The target was a CRM domain-containing protein from a Gammaproteobacteria bacterium: MFKKNAQKKYLRKLGHKLKPVVFIGNSGLSESVLKELFSTINHHELIKIKIKASNRIIRDQIIDEICKKTATQLVTQIGGIALIYKKNPETPKIKLPK

The starting antibody Fv, its heavy chain (HC) and light chain (LC) each numbered sequentially: VH: EVQLVQSGAEVKKPGESLKISCKGSGYTFTKSRLHWVRQAPGQRLEWMGSIDAGTAEPAYNQKFKDRFVFSLDTSVSTAYLQISSLKAEDTAVYYCARRDPGNRGYWGQGTTVTVSS VL: DIQMTQSPSSVSASVGDRVTITCSASQGFSLNHNWYQQKPGKAPKLLIYHAFNLQSGVPSRFSGSGSGTDFTLTISSLQPEDFATYYCQYVLDDRRTFGGGTKLEIK

Predicted starting complex, target first:
Amino acid sequence: MFKKNAQKKYLRKLGHKLKPVVFIGNSGLSESVLKELFSTINHHELIKIKIKASNRIIRDQIIDEICKKTATQLVTQIGGIALIYKKNPETPKIKLPK
Amino acid sequence: EVQLVQSGAEVKKPGESLKISCKGSGYTFTKSRLHWVRQAPGQRLEWMGSIDAGTAEPAYNQKFKDRFVFSLDTSVSTAYLQISSLKAEDTAVYYCARRDPGNRGYWGQGTTVTVSS
Amino acid sequence: DIQMTQSPSSVSASVGDRVTITCSASQGFSLNHNWYQQKPGKAPKLLIYHAFNLQSGVPSRFSGSGSGTDFTLTISSLQPEDFATYYCQYVLDDRRTFGGGTKLEIK
Repeated sequence: MFKKNAQKKYLRKLGHKLKPVVFIGNSGLSESVLKELFSTINHHELIKIKIKASNRIIRDQIIDEICKKTATQLVTQIGGIALIYKKNPETPKIKLPK
Repeated sequence: EVQLVQSGAEVKKPGESLKISCKGSGYTFTKSRLHWVRQAPGQRLEWMGSIDAGTAEPAYNQKFKDRFVFSLDTSVSTAYLQISSLKAEDTAVYYCARRDPGNRGYWGQGTTVTVSS
Repeated sequence: DIQMTQSPSSVSASVGDRVTITCSASQGFSLNHNWYQQKPGKAPKLLIYHAFNLQSGVPSRFSGSGSGTDFTLTISSLQPEDFATYYCQYVLDDRRTFGGGTKLEIK
């Protein structure tokens, strides 16, 4: 959970120009997709993902499951594109504002 | 080659203090978090805490908030674990450890501390 | 805080046996779950990181899996060098919790 709106704003600004690097299709959230996602977020700390789902309810459920299983936080979502953040616990790269 | 080299074995009496060193080489010391792990004879691994080598901010396991202090000297790429008011139950092997961005794990060789009357 | 229950605490097995070691977290569903091997007098060695990934140089007979809060380490065919103590570890933010360990002994 972000402690201050300034942190969320900073991450939103940082992520604005990013392109999606992980794509989740209609088959949903498989074990192999989770592995790729966890590896990618730990490496970059801030990534965009694109979710292709049959409806908005299923899409939002997939995003929630991603955040729980990868211990990530949702920064912002625009349609099927979600910006997610996780501090690398060993080699952090992004310094959040106080 | 990445290495974590720890100071040598210590034999101490209860009430004394000691300071264990852990020198890192082969990586950017200030861009990594260093962990301290304790193992009493025949016992499990215990995570004691860690220190961000870039900011010097420690994070302690609640069990080890009292007599244990983590510190750094970044000019010589070295982390320190200071233990004060030693007790017999502090007898253990103490390790420093880190993970790199590629998820390789690195451990010091361990420092054996014996506290006896 | 998250508690880790590792089982069994010890296992006696023969060369060629299949061994499975389980670690259960009291809560949490993150894949940041590691497995370590430790031989007497030596520092632990990372075998598996992020639940499923073999560390470089680790033989393919080692594998990791996970479902919800339960995670397993499997050795498909024991070799003489595999007799050691094994620890799971869960990572939450900058904190770590080790399991109680499993001592794998020769039968």

Every structure and binding outcome here was predicted by computation, not measured.

The first mutant combined HC P to E at position 101, LC S to P at position 30 and LC N to E at position 32. It ranked higher than the start and became the running best. HC E101 traded proline's contact with target T91 for a salt bridge to target K93. LC E32 stayed against target F38 and added a bridge to K86, while LC P30 still rested on target A71. Pairing two lysines with acids plausibly helped, though no mutation was isolated.

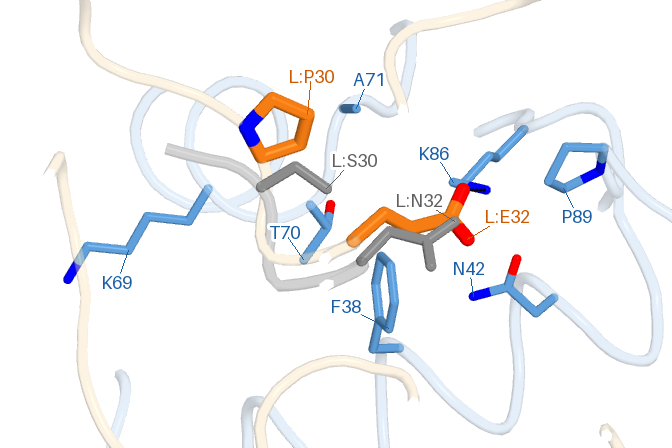
LC N to E at position 32 and S to P at position 30, old side chains gray and new orange, with target residues including F38, A71 and K86 in blue. Only one of the repeated predictions is pictured each time, with dashes for its possible hydrogen bonds; a bond that most other predictions lack is treated as absent in the text.

With LC E to Y at position 32, predicted affinity fell. Tyrosine lay against target F38 and K86 but lacked the salt bridge, suggesting that charge was worth more here than aromatic surface.

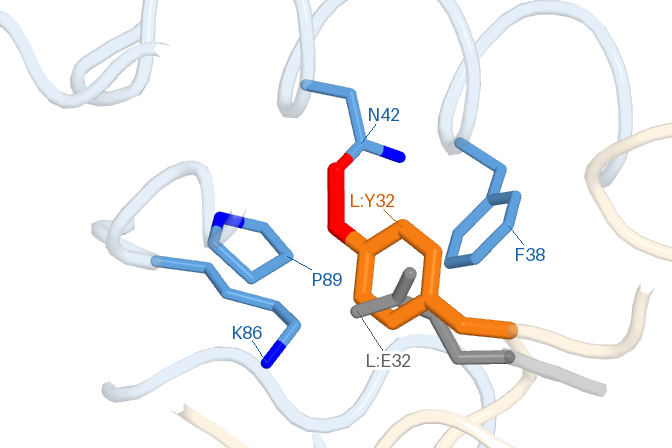
LC E to Y at position 32, near target F38 and K86.

Combining HC S to T at position 32, LC P to L at position 30 and LC F to Y at position 52 left the ranking about level. HC T32 settled onto target T91, LC L30 shifted from target A71 to K69, and LC Y52 kept the ring's contacts with target E31 and K35. None was retained.

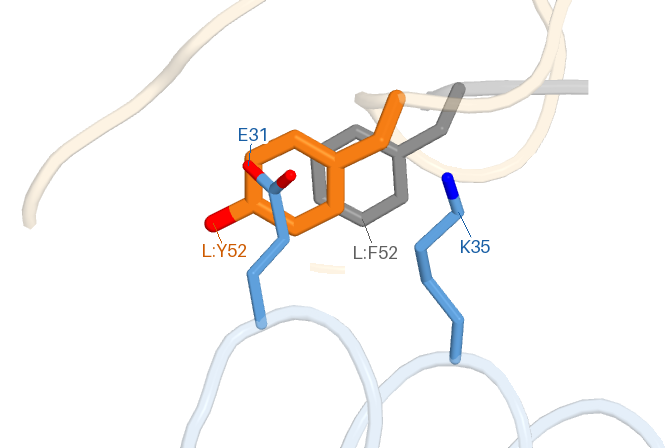
LC F to Y at position 52, beside target E31 and K35.

An LC mutant carrying P to G at position 30, L to D at position 31 and E to G at position 32 ranked far lower. LC D31 took over the bridge to target K86, but positions 31 and 32 both lost target F38. A relocated charge apparently could not replace that hydrophobic packing, and the glycines may have loosened CDR-L1.

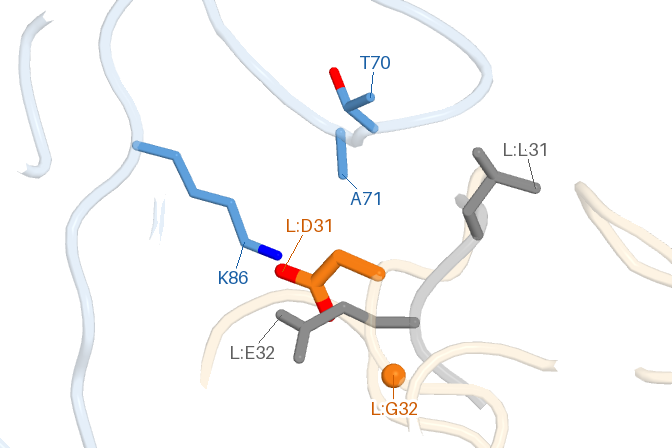
LC L to D at position 31 and E to G at position 32 near target K86, with the old binder laid onto the new pose.

HC R to D at position 33, HC E to Y at position 101 and LC F to N at position 52 were together strongly disfavored by the calculation. The old residues had engaged target E90, K93 and the E31/K35 pair, respectively. The mutant could not be placed reliably, so its contacts were unknown.

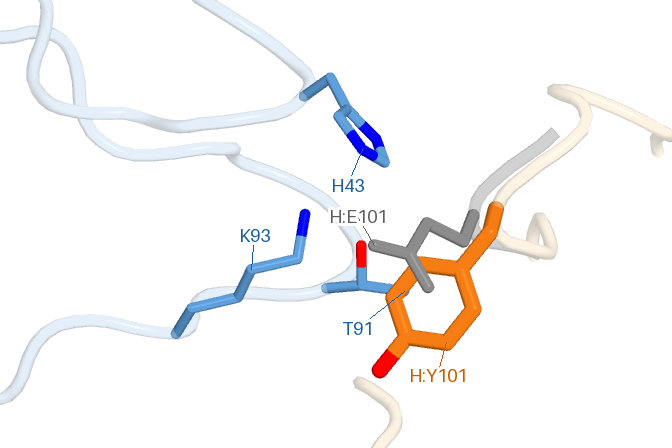
HC E to Y at position 101, laid onto the earlier pose near target H43, T91 and K93.

LC D to L at position 93 made no appreciable difference and was dropped. Both side chains only grazed target P89.

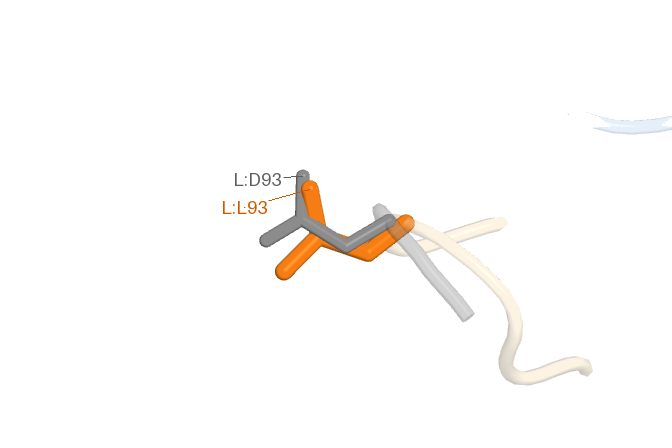
LC D to L at position 93, with no target residue close enough to draw.

When LC P to S at position 30 restored the original residue, predicted affinity rose sharply, giving a new running best. Serine only brushed target K68, K69 and A71, and the gains lay elsewhere: LC L31 met target K69, LC F52 reached target L34, and HC E101 hydrogen-bonded to target H43. A small residue without proline's backbone constraint may have let the interface seat better.

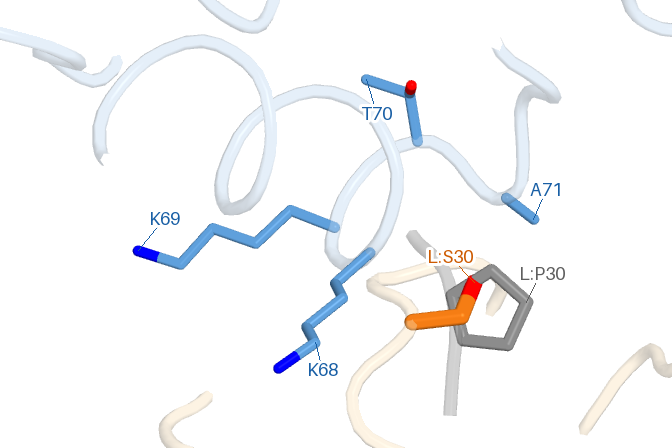
LC P to S at position 30, beside target K68, K69 and A71.

Reverting HC E to P at position 101 ranked lower. Proline regained target T91 but gave up the hydrogen bond to H43 and the salt bridge to K93, which argued that these polar contacts made glutamate useful in CDR-H3.

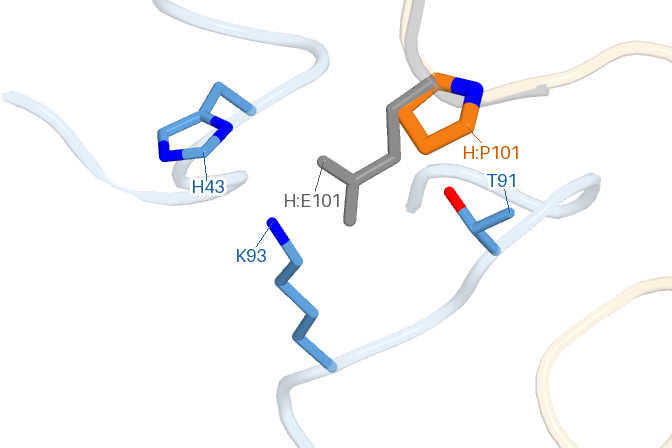
HC E to P at position 101, near target H43, T91 and K93.

The LC mutations E to D at position 32, F to H at position 52 and D to G at position 93 lowered predicted affinity. LC D32 touched target F38 but no longer bridged to K86, perhaps for lack of reach. LC H52 met target K35 instead of E31 and L34, LC G93 made no lasting contact, and LC L31 lost target K69. The losses could not be apportioned.

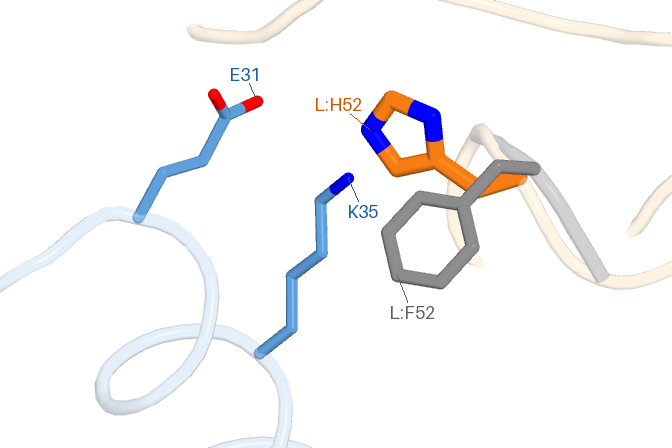
LC F to H at position 52 near target E31 and K35, with the old binder laid onto the new pose.

A mutant with HC S to H at position 32, LC F to I at position 29 and LC Y to S at position 49 was favored by the calculation, and all three entered the running best. Where serine had skimmed target E90, HC H32 leaned on target T91. Neither LC I29 nor framework LC S49 held the target, but LC E32 gained packing against target K86. The benefit could have been direct, indirect or both.

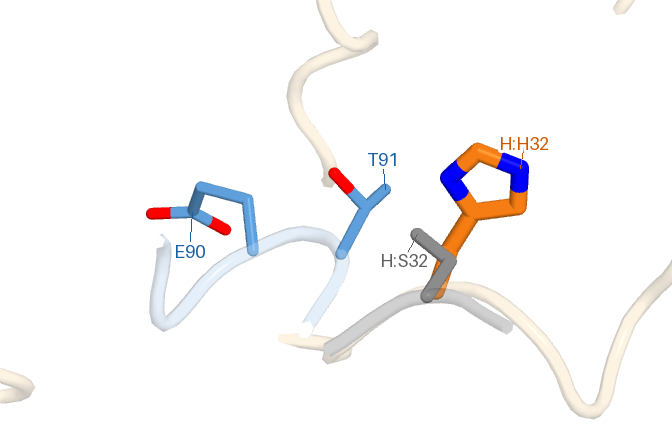
HC S to H at position 32, beside target E90 and T91.

On the HC, K to L at position 31, R to I at position 33 and R to T at position 99 together ranked lower. HC L31 remained peripheral, and HC I33 and T99 kept contact with target E90. However, isoleucine traded arginine's hydrogen bond to the target P89 backbone for contact with P92, and HC H35 and E101 lost some packing. Removing positive charge around target E90 may also have hurt.

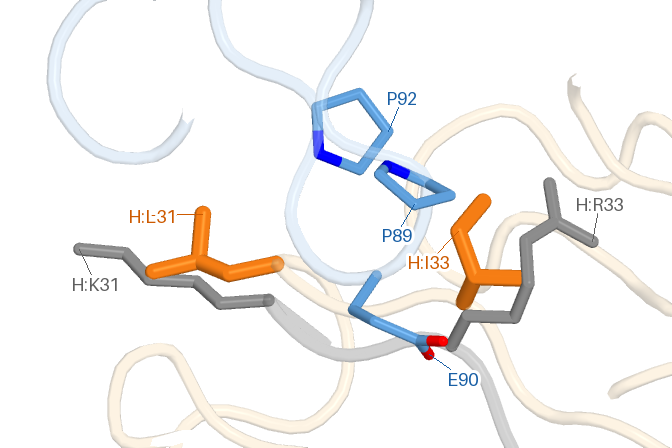
HC R to I at position 33 and K to L at position 31, near target P89, E90 and P92.

After LC D to A at position 93, predicted affinity held steady and the running best stood. Alanine, like aspartate, scarcely reached target P89.

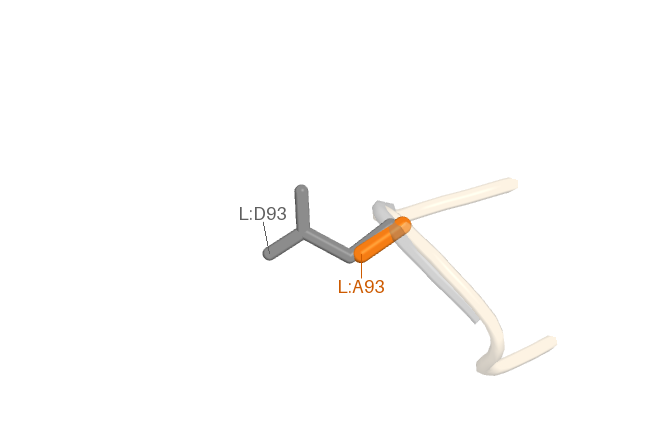
LC D to A at position 93, with no target residue within drawing range.

With LC S to D at position 30, N to L at position 53 and D to E at position 94, predicted affinity fell steeply. LC D30 added target K69 to its A71 contact, LC L53 kept target K35, and LC E94 drew closer to target P89. LC E32 lost its packing against target K86, but the contacts did little to explain so large a drop.

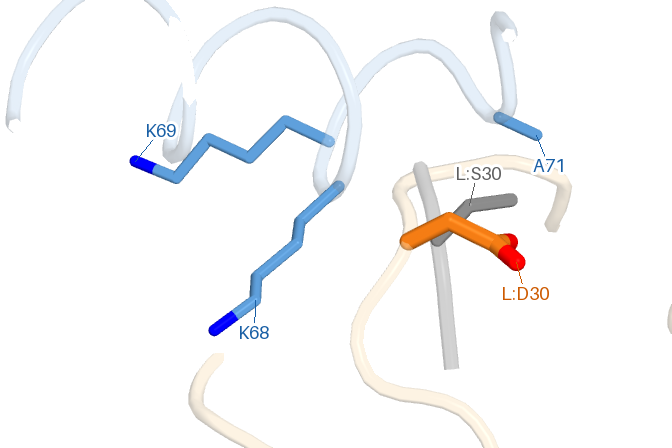
LC S to D at position 30, near target K68, K69 and A71.

HC D to I at position 52, LC S to A at position 30 and LC D to Q at position 93 ranked alongside the running best and were not kept. HC I52 closed onto target P92, LC A30 retained target A71, and LC Q93 stayed marginal. LC E32 again lost packing on target K86, so that loss alone seemed insufficient to explain the preceding drop.

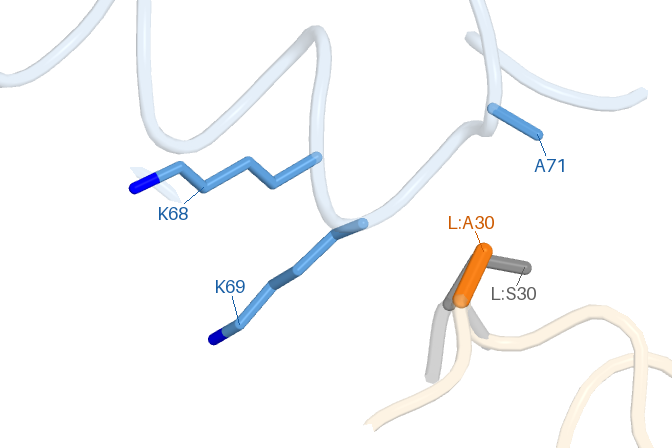
LC S to A at position 30, near target K68, K69 and A71.

HC R to Y at position 33 was disfavored by the calculation. Tyrosine kept the backbone bond to target E90, hydrogen-bonded to K87 and touched P92. It lost arginine's bond to the target P89 backbone and its packing on E90, while LC N53 left target K35. Arginine's charge and hydrogen bonding probably suited this loop better.

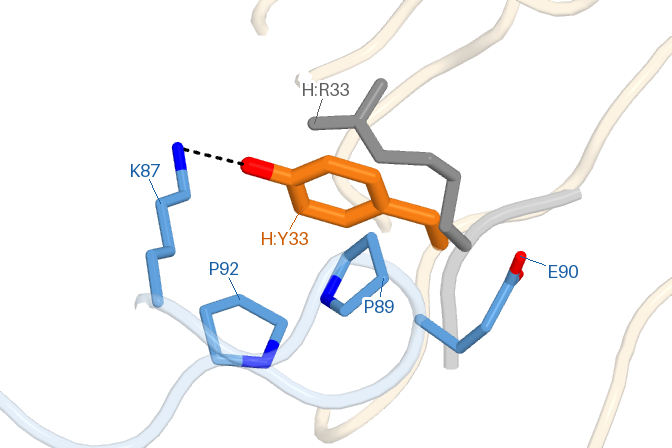
HC R to Y at position 33, among target K87, P89, E90 and P92.

The mutant joining HC E to D at position 101, LC S to L at position 30 and LC R to Y at position 96 ranked far lower. HC D101 preserved the contacts with target H43 and K93, and LC L30 kept target A71. But LC Y96 replaced a salt bridge to target E90 with a hydrogen bond, and LC L31 lost target L34 and K69. Either loss could have contributed.

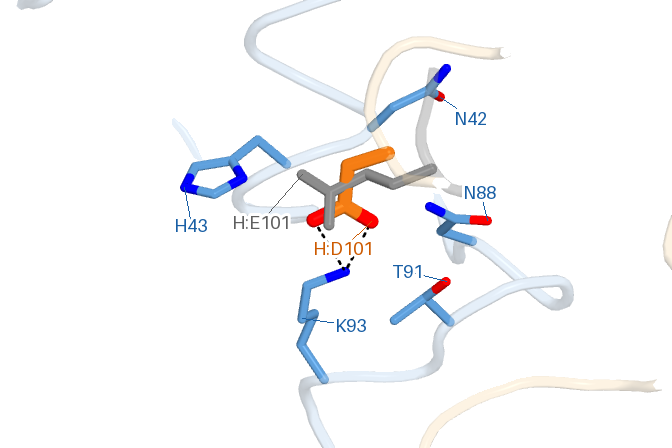
HC E to D at position 101, near target H43, T91 and K93.

HC R to Q at position 99, HC E to W at position 101 and LC L to Q at position 31 brought a large fall in predicted affinity. HC Q99 nearly let go of target E90, and HC H35 stopped packing there. HC W101 lay on target N42 instead of H43 and K93, while LC Q31 kept target F38 and K69 but lost L34. Several anchors seemed to weaken at once.

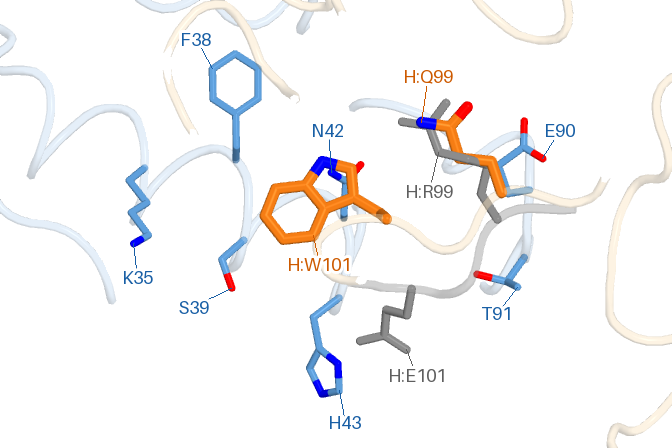
HC E to W at position 101 and R to Q at position 99, near target N42, H43 and E90.

The overall best ranked far higher than the start and differed from it by HC H32 and E101 and LC I29, E32 and S49: VH: EVQLVQSGAEVKKPGESLKISCKGSGYTFTKHRLHWVRQAPGQRLEWMGSIDAGTAEPAYNQKFKDRFVFSLDTSVSTAYLQISSLKAEDTAVYYCARRDEGNRGYWGQGTTVTVSS VL: DIQMTQSPSSVSASVGDRVTITCSASQGISLEHNWYQQKPGKAPKLLISHAFNLQSGVPSRFSGSGSGTDFTLTISSLQPEDFATYYCQYVLDDRRTFGGGTKLEIK

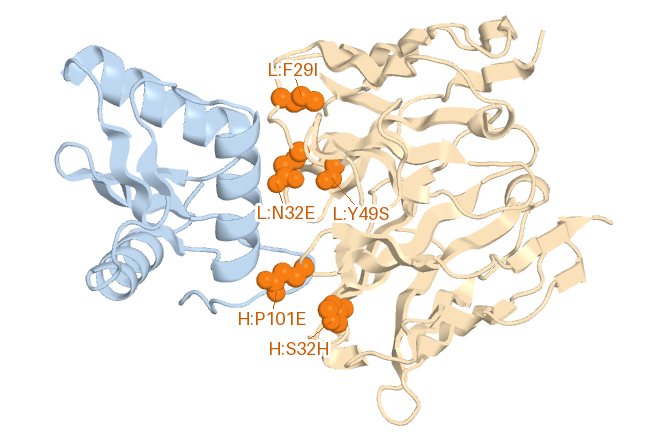
The whole final complex, target pale blue and binder pale orange, with side chains that differ from the start as orange spheres.

The predictions favored matched charges beside a hydrophobic patch. Target E90 was best served by arginines at HC 33, HC 99 and LC 96, with a hydrogen bond from HC H35. Glutamate was preferred at HC 101, facing target H43 and K93, and at LC 32, facing target K86. Single mutations supported both glutamates and HC R33, while the other arginines were changed only in combinations.

On the target's helical face around L34, K35 and F38, the favored design placed LC L31 and the rings of LC H50 and F52. It kept LC 30 small, with serine well ahead of proline, whereas LC 93 tolerated varied side chains. The calculations argued against proline at LC 30 or HC 101, aromatic replacements for the charged anchors and, less certainly, polar residues at LC 31.